Side-chain replacements in a minibinder against a Leeia anti-sigma factor antagonist

The target is an anti-sigma factor antagonist from Leeia, possibly a single domain of the protein.

Target sequence: MQASYTVNGAVATVTLAGRFDFNAHREFRDAIDRALAESAVRQLVLDFRAVDYIDSSALGMLMLLKEKADNNHKQVTLSHCTGSARQVLEIANFSKLFVMD

Starting binder sequence: MELDEEEVRELFEFMMRFFQYLIRSSNGNREEIRKAYRQIIEDMRKLRGDDEEIRELIRKFKRVYLDFLNQ

In silico complex, binder last:
Amino acid sequence: MQASYTVNGAVATVTLAGRFDFNAHREFRDAIDRALAESAVRQLVLDFRAVDYIDSSALGMLMLLKEKADNNHKQVTLSHCTGSARQVLEIANFSKLFVMD
Amino acid sequence: MELDEEEVRELFEFMMRFFQYLIRSSNGNREEIRKAYRQIIEDMRKLRGDDEEIRELIRKFKRVYLDFLNQ
Repeated sequence: MQASYTVNGAVATVTLAGRFDFNAHREFRDAIDRALAESAVRQLVLDFRAVDYIDSSALGMLMLLKEKADNNHKQVTLSHCTGSARQVLEIANFSKLFVMD
Repeated sequence: MELDEEEVRELFEFMMRFFQYLIRSSNGNREEIRKAYRQIIEDMRKLRGDDEEIRELIRKFKRVYLDFLNQ
């Protein structure tokens, strides 16, 4: 998986591409830590448009992100969740944790 | 990819955190929890194959599942 990070105003967008599984943990952590360190950023948008697979470790990583964002008073949105990735997130009850666009 | 021992334990804690959340949010739906349990066992075995550390972590995870079934 690749993760890239851009900032536009108070919104940081983390774009994810490929398989979001245990192999992605280092790259995901690095992108999220950079986004959370931006003091001007109030909202993180995780863009799933190019994500084609999510495993249980990645679901746990998303939960840790939610905790870190809440502790930093930042909102988190999961965007462009489609196909099998969307089904996994809905089965995991993540609509209760995240704004899902 | 080679995961060190700390990384394996961290990924295990991520999977455990998700599983415990699913138990709380599913209102005790045993079929949903059983499906997630099987999937998480598969994901744990991918971390480093069949070694003693992975087997120990799977045993800890199975305990949490058995406790759920006994509620």

Every structure and outcome here comes from a computational prediction, and none has been measured in an assay.

Would changing the binder's Glu7 to Ser and Phe18 to Leu mature its affinity? No, predicted affinity erodes, and the starting sequence remains the working design. Both sit in the first helix. Glu7 hydrogen bonds to target His25 and forms a salt bridge with Arg26, which the short serine hardly reaches. Phe18 rests on target Leu59, Met63, Ala92 and Phe94, while leucine keeps only Leu59 and Phe94. Binder Asp4 picks up a bridge to Arg26, but either loss could explain the decline.

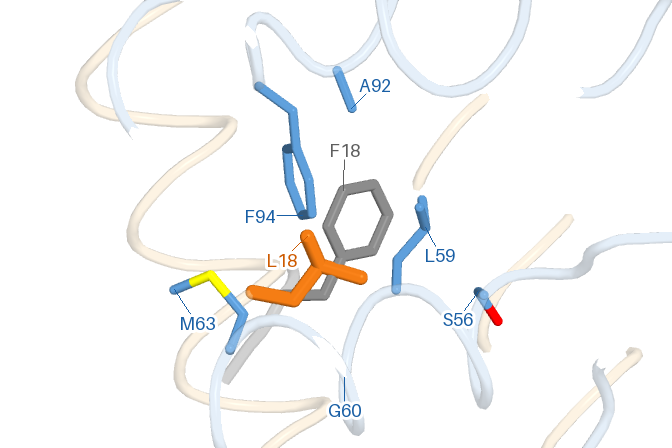
Phe18 to Leu beside target Leu59, Met63, Ala92 and Phe94, with the old side chain gray, the new one orange and target residues blue. Dashes in these pictures mark polar contacts in a single prediction; some don't hold up in repeat predictions, and the text doesn't count them.

Could Gln39 to Lys with Ile40 to Thr boost binding? No, predicted binding falls sharply, and the model finds no dependable placement for the binder. These second-helix residues only graze target Tyr53 and Ser56, respectively, so their contacts do not explain so large an effect.

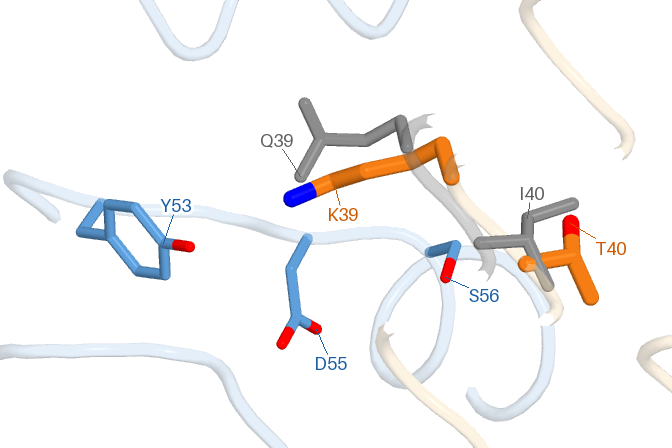
Gln39 to Lys and Ile40 to Thr near target Tyr53, Asp55 and Ser56.

Is Leu11 to Tyr with Ser26 to Asn a good idea or a bad one? Bad, by the prediction: binding drops steeply and the complex becomes uncertain. Binder Leu11 fits against target Phe22 and His25, while Ser26 merely brushes Asn93. Tyrosine may be too bulky for the leucine's space, though this step does not separate the replacements.

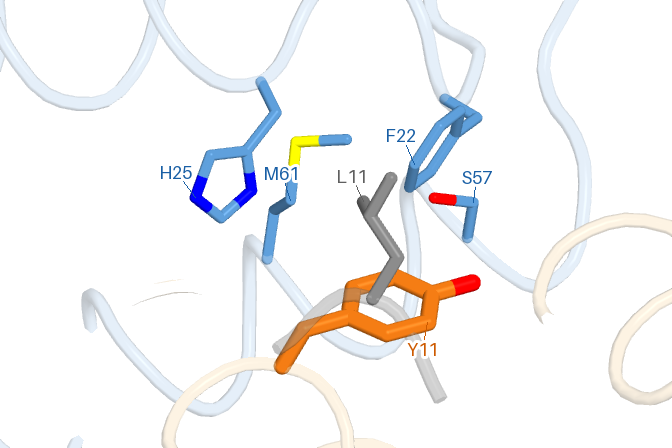
Leu11 to Tyr among target Phe22, His25, Ser57 and Met61.

Would Glu7 to Gln with Tyr21 to Gln count as affinity maturation? No, computed affinity erodes severely, with no reliable bound arrangement. The first replacement removes the charge that pairs with target Arg26. The second removes a first-helix ring that lies against target Met63, Asn93, Phe94 and Leu97 and hydrogen bonds to the Asn93 backbone. Glutamine is probably a poor cover for this largely oily patch.

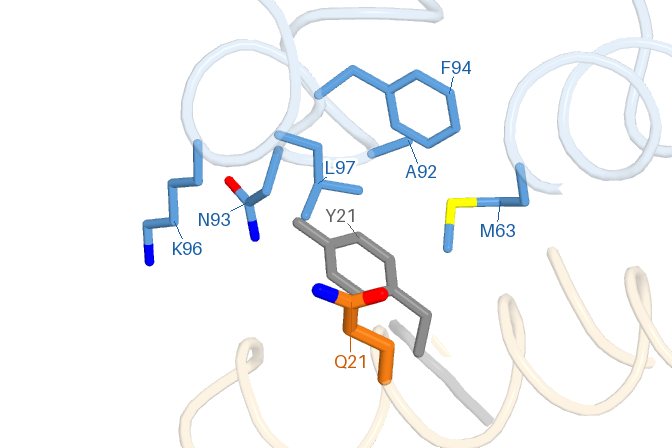
Tyr21 to Gln beside target Met63, Asn93, Phe94 and Leu97.

Could Met1 to Leu, Glu10 to Gln and Gln39 to Phe strengthen binding? No, it is predicted to weaken greatly. At the binder's tip, leucine touches target Asn23 as methionine does. Phe39 adds contacts with target Asp55, Ser56, Leu59 and Val88, but neutral Gln10, in the first helix, gives up the salt bridge to Arg29. Binder Leu11 also loses target His25, and binder Tyr21 loses Asn93. New packing in one place can evidently come with losses across the interface.

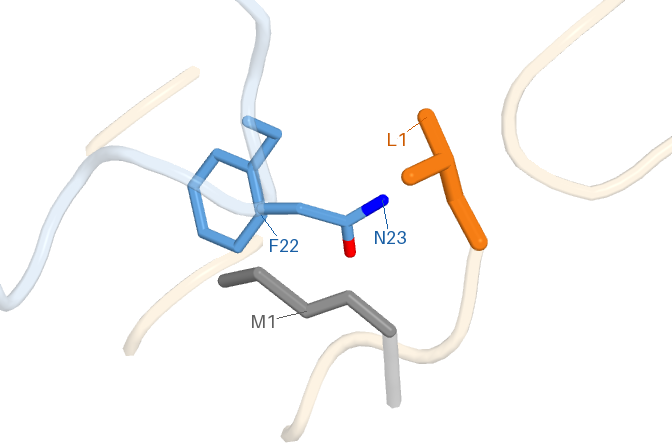
Met1 to Leu near target Phe22 and Asn23, with the old binder laid onto the new pose.

What about Phe18 to Ile alone, good idea or bad? Bad: modelled binding drops heavily, and the binder has no convincing position. This step isolates the ring that covers target Leu59, Met63, Ala92 and Phe94. Isoleucine is hydrophobic too, but smaller and branched near the backbone. Together with the earlier leucine, it suggests that this site needs a broad side chain.

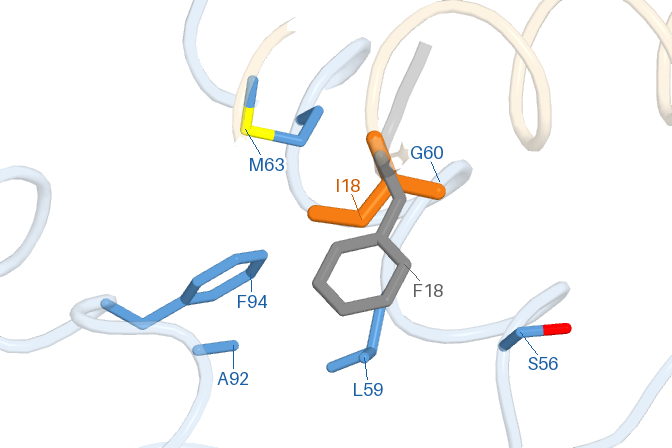
Phe18 to Ile facing target Leu59, Met63, Ala92 and Phe94.

Would Asp43 to Glu be an affinity-maturing change? No, predicted affinity erodes drastically, and no trustworthy complex emerges. From the second helix, Asp43 hydrogen bonds to both the side chain and backbone of target Ser56, despite lying against the like-charged Asp55. Glutamate keeps the charge and adds one carbon, so those bonds probably depend on aspartate's exact reach.

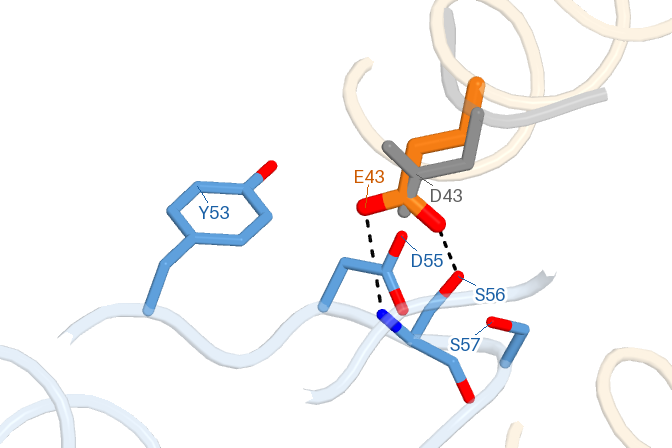
Asp43 to Glu beside target Asp55 and Ser56.

Could Glu2 to Asp, Leu11 to Ile and Phe14 to Ile boost binding? No, expected binding is much lower. In the opening loop, Asp2 loses the backbone hydrogen bond to target Arg26. Ile11 keeps target His25 but loses Phe22. Ile14, midway along the first helix, still meets target Gly60, Met61 and Leu64, though with a smaller side chain, and binder Met15, Arg17 and Tyr21 also shed contacts. These conservative-looking replacements may together loosen the helix's fit.

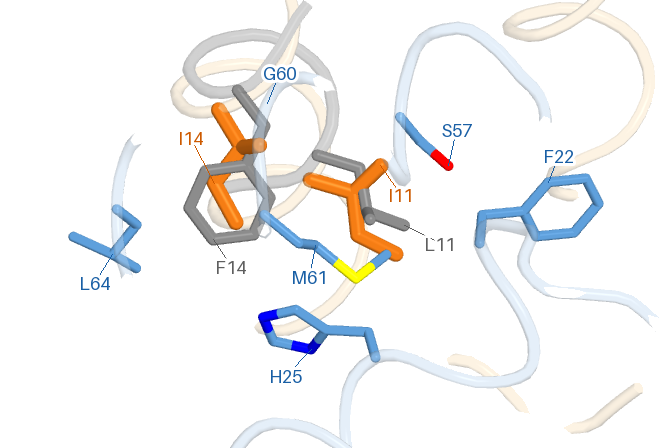
Phe14 to Ile and Leu11 to Ile against target Phe22, His25, Gly60, Met61 and Leu64.

Is Phe14 to Asn with Asp43 to Arg a good move? No, predicted binding plunges, leaving the binder's placement unresolved. Asparagine puts a small polar group where a ring covers target Gly60, Met61 and Leu64. Arginine might seem a natural partner for target Asp55, but it cannot accept hydrogen bonds from Ser56 as aspartate can. Either replacement could be responsible.

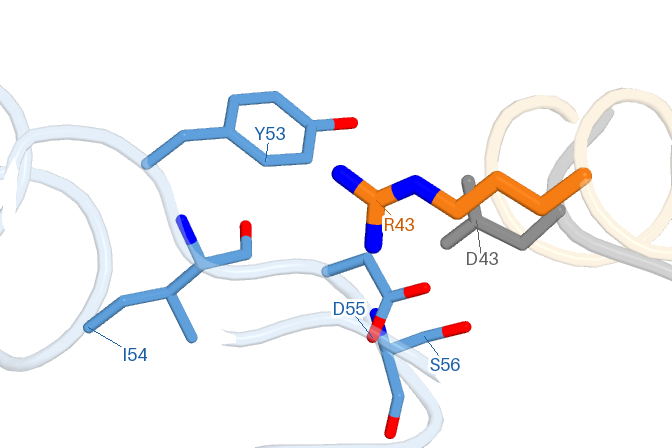
Asp43 to Arg near target Asp55 and Ser56, with the variant laid onto the earlier design's pose.

Would Tyr21 to Phe mature affinity? Yes, predicted affinity rises, and Phe21 enters the working design. The ring keeps target Met63, Asn93, Phe94 and Leu97, while the hydrogen bond to the Asn93 backbone disappears with the hydroxyl. Elsewhere contacts shift both ways, with binder Phe14, for example, trading target Met61 for Met63. The ring seems to be what matters, and the hydroxyl may cost more to bury than its bond repays.

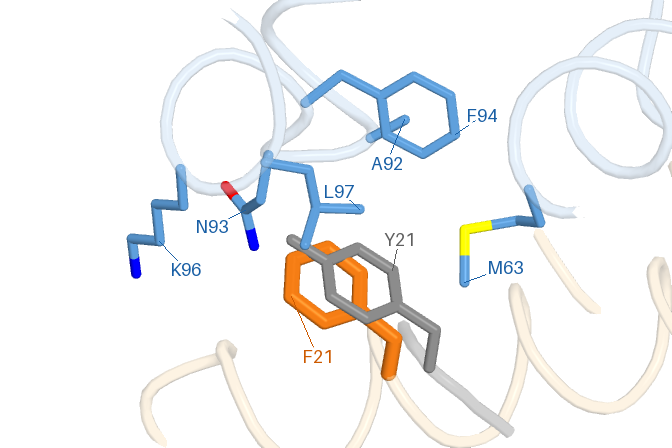
Tyr21 to Phe against target Met63, Asn93, Phe94 and Leu97.

Could Arg17 to Lys, Phe18 to Trp and Leu22 to Met boost binding? Yes, modelled binding improves, and all three first-helix replacements are carried forward. Lys17 preserves the salt bridge to target Glu67. Trp18 retains Leu59, Met63, Ala92 and Phe94 and adds a hydrogen bond to the Ala92 backbone, something an indole can offer and a phenyl ring cannot. Met22 touches Asn93 as well as Ala92. Tryptophan fits the apparent preference for a broad ring, but the gain belongs to the group.

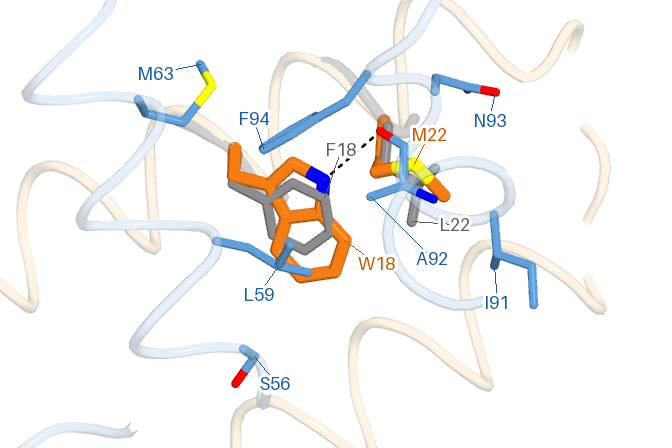
Phe18 to Trp and Leu22 to Met beside target Leu59, Met63, Ala92, Asn93 and Phe94.

Good idea or bad to change Phe14 to Met and Phe21 to Arg? Bad, since predicted binding drops a long way. Met14 keeps target Gly60, Met63 and Leu64 but loses Glu67. Phe21 by now rests on target Asn93 and Leu97, and arginine keeps only Leu97. Binder Trp18 and Glu10 also lose their hydrogen bonds to Ala92 and His25, respectively. Swapping two rigid rings for flexible chains may unsettle their neighbors.

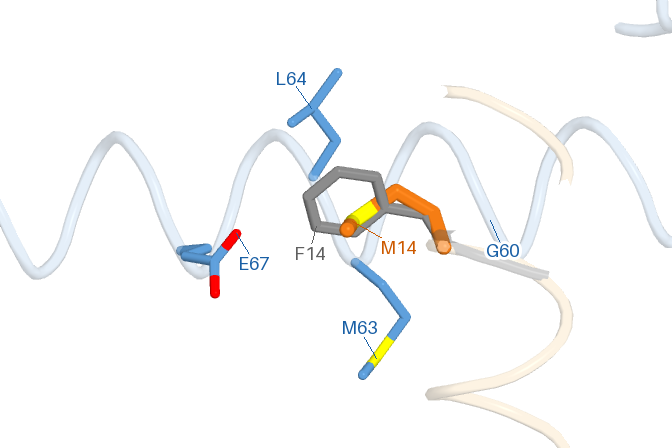
Phe14 to Met beside target Gly60, Met63, Leu64 and Glu67.

Would Met22 to Leu with Gln39 to Arg mature affinity? No, computed affinity stays about flat, and the working design is unchanged. Leucine reaches target Ala92 and Asn93 just as methionine does. Arg39 gains a hydrogen bond to the target's Ile54 backbone, while binder Lys46 loses target Phe22. Unless the effects cancel, methionine is not essential at position 22, and a positive charge is tolerable at 39.

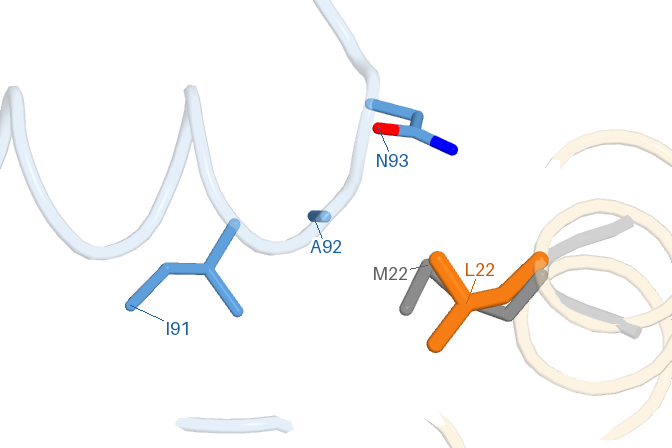
Met22 to Leu near target Ile91, Ala92 and Asn93.

Could Met15 to Gln boost binding? No, it likely reduces binding in the model. Both side chains reach from the first helix to target Ser56 and Ser57, and glutamine even adds a hydrogen bond to Ser56. A plausible reading is that this spot is sheltered enough for the amide to give up more in contact with water than it regains.

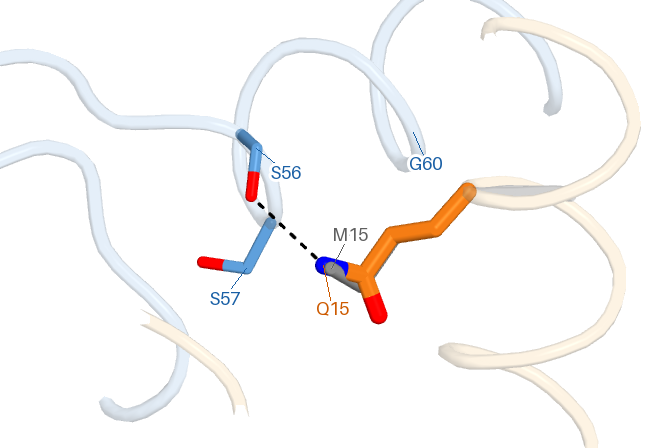
Met15 to Gln beside target Ser56, Ser57 and Gly60.

Is Leu3 to Arg with Glu7 to Leu a good idea? No, predicted binding drops. Leu3, in the opening loop, lies against target Phe22, whereas arginine sits by the like-charged Arg26. Leu7 touches target His25 and Arg26 and makes a backbone hydrogen bond to His25, but forfeits glutamate's current salt bridges with Arg26 and Arg29. Both replacements make the binder more positive opposite an already positive patch, which probably explains the decline.

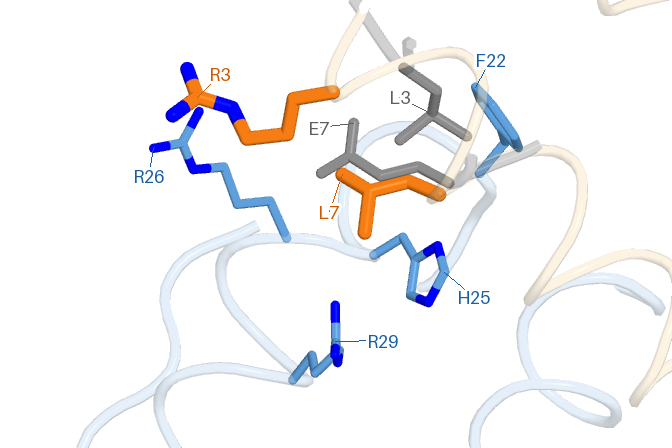
Glu7 to Leu and Leu3 to Arg near target Phe22, His25, Arg26 and Arg29.

Would Glu10 to Gly with Asp43 to Met be affinity-maturing? No, predicted affinity erodes sharply, and the model cannot settle on a complex. Glycine removes a hydrogen bond to target His25 and a salt bridge to Arg29, and it tends to destabilize helices. Methionine relieves the like-charge pairing with target Asp55 but is ill suited to replace the bonds to Ser56. The two effects cannot be separated here.

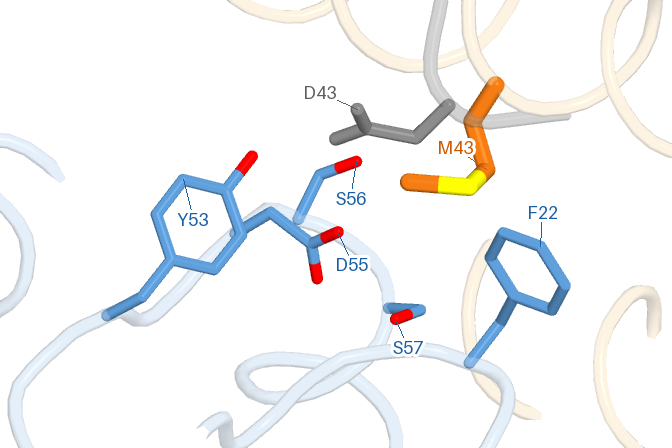
Asp43 to Met near target Tyr53, Asp55 and Ser56.

Could Phe14 to Tyr with Glu32 to Gln boost binding? Yes, predicted binding rises, and both join the working design. Tyr14 keeps the ring against target Gly60, Met63, Leu64 and Glu67 and adds a hydrogen bond to Glu67. In the second helix, Glu32 has no lasting target contact, but glutamine hydrogen bonds to target Asn93 and the Ile91 backbone. Each appears to add polar contacts without sacrificing packing, though neither is tested alone.

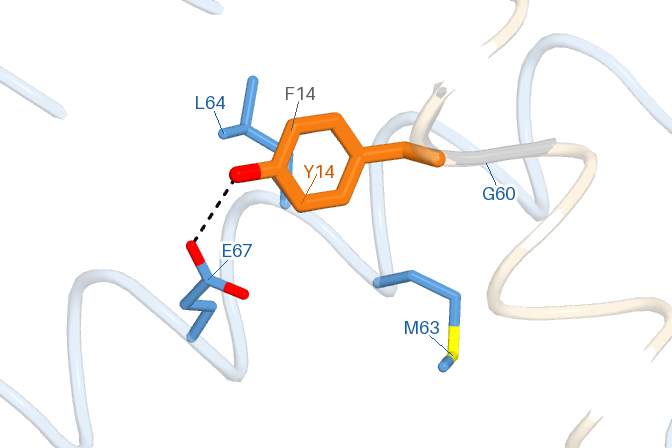
Phe14 to Tyr beside target Gly60, Met63, Leu64 and Glu67.

Which design comes out best overall? This last one, which carries Tyr14, Lys17, Trp18, Phe21, Met22 and Gln32. It is predicted to bind far better than the start, with a confidently modelled interface.

Final binder sequence: MELDEEEVRELFEYMMKWFQFMIRSSNGNREQIRKAYRQIIEDMRKLRGDDEEIRELIRKFKRVYLDFLNQ

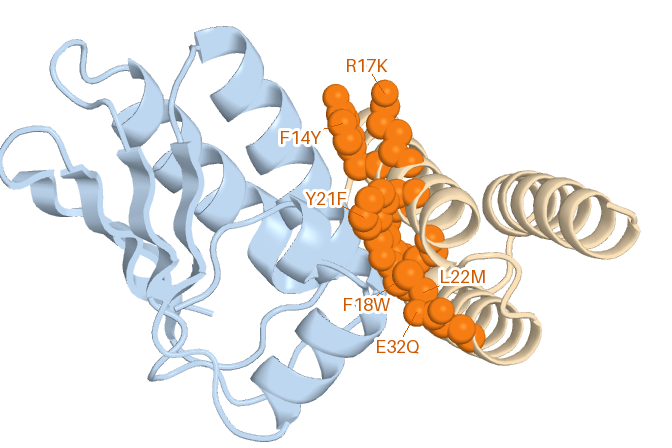
The final complex, with the target pale blue, the binder pale orange and side chains that differ from the start as orange spheres.

So what does this target want from a binder? The predictions favor three aromatic side chains along the first helix: tyrosine at 14, covering target Gly60, Met63 and Leu64 and bonding to Glu67; tryptophan at 18, against Leu59, Met63, Ala92 and Phe94; and phenylalanine at 21, by Asn93 and Leu97. Around them they favor leucines at binder positions 3 and 11 near target Phe22, methionine at 15, and methionine or leucine at 22.

The favored polar partners are binder Glu7 and Glu10 opposite target Arg26 and Arg29, a positive residue at 17 for Glu67, Gln32 for Ile91 and Asn93, and Asp43 for Ser56, where even glutamate fares badly. The predictions argue against removing the rings, making position 15 polar, stripping negative charge from the start of the first helix, or replacing Asp43, although much of that evidence comes from combined replacements. An extra hydrogen bond accompanies a predicted gain only in steps that also preserve the hydrophobic and aromatic side-chain packing.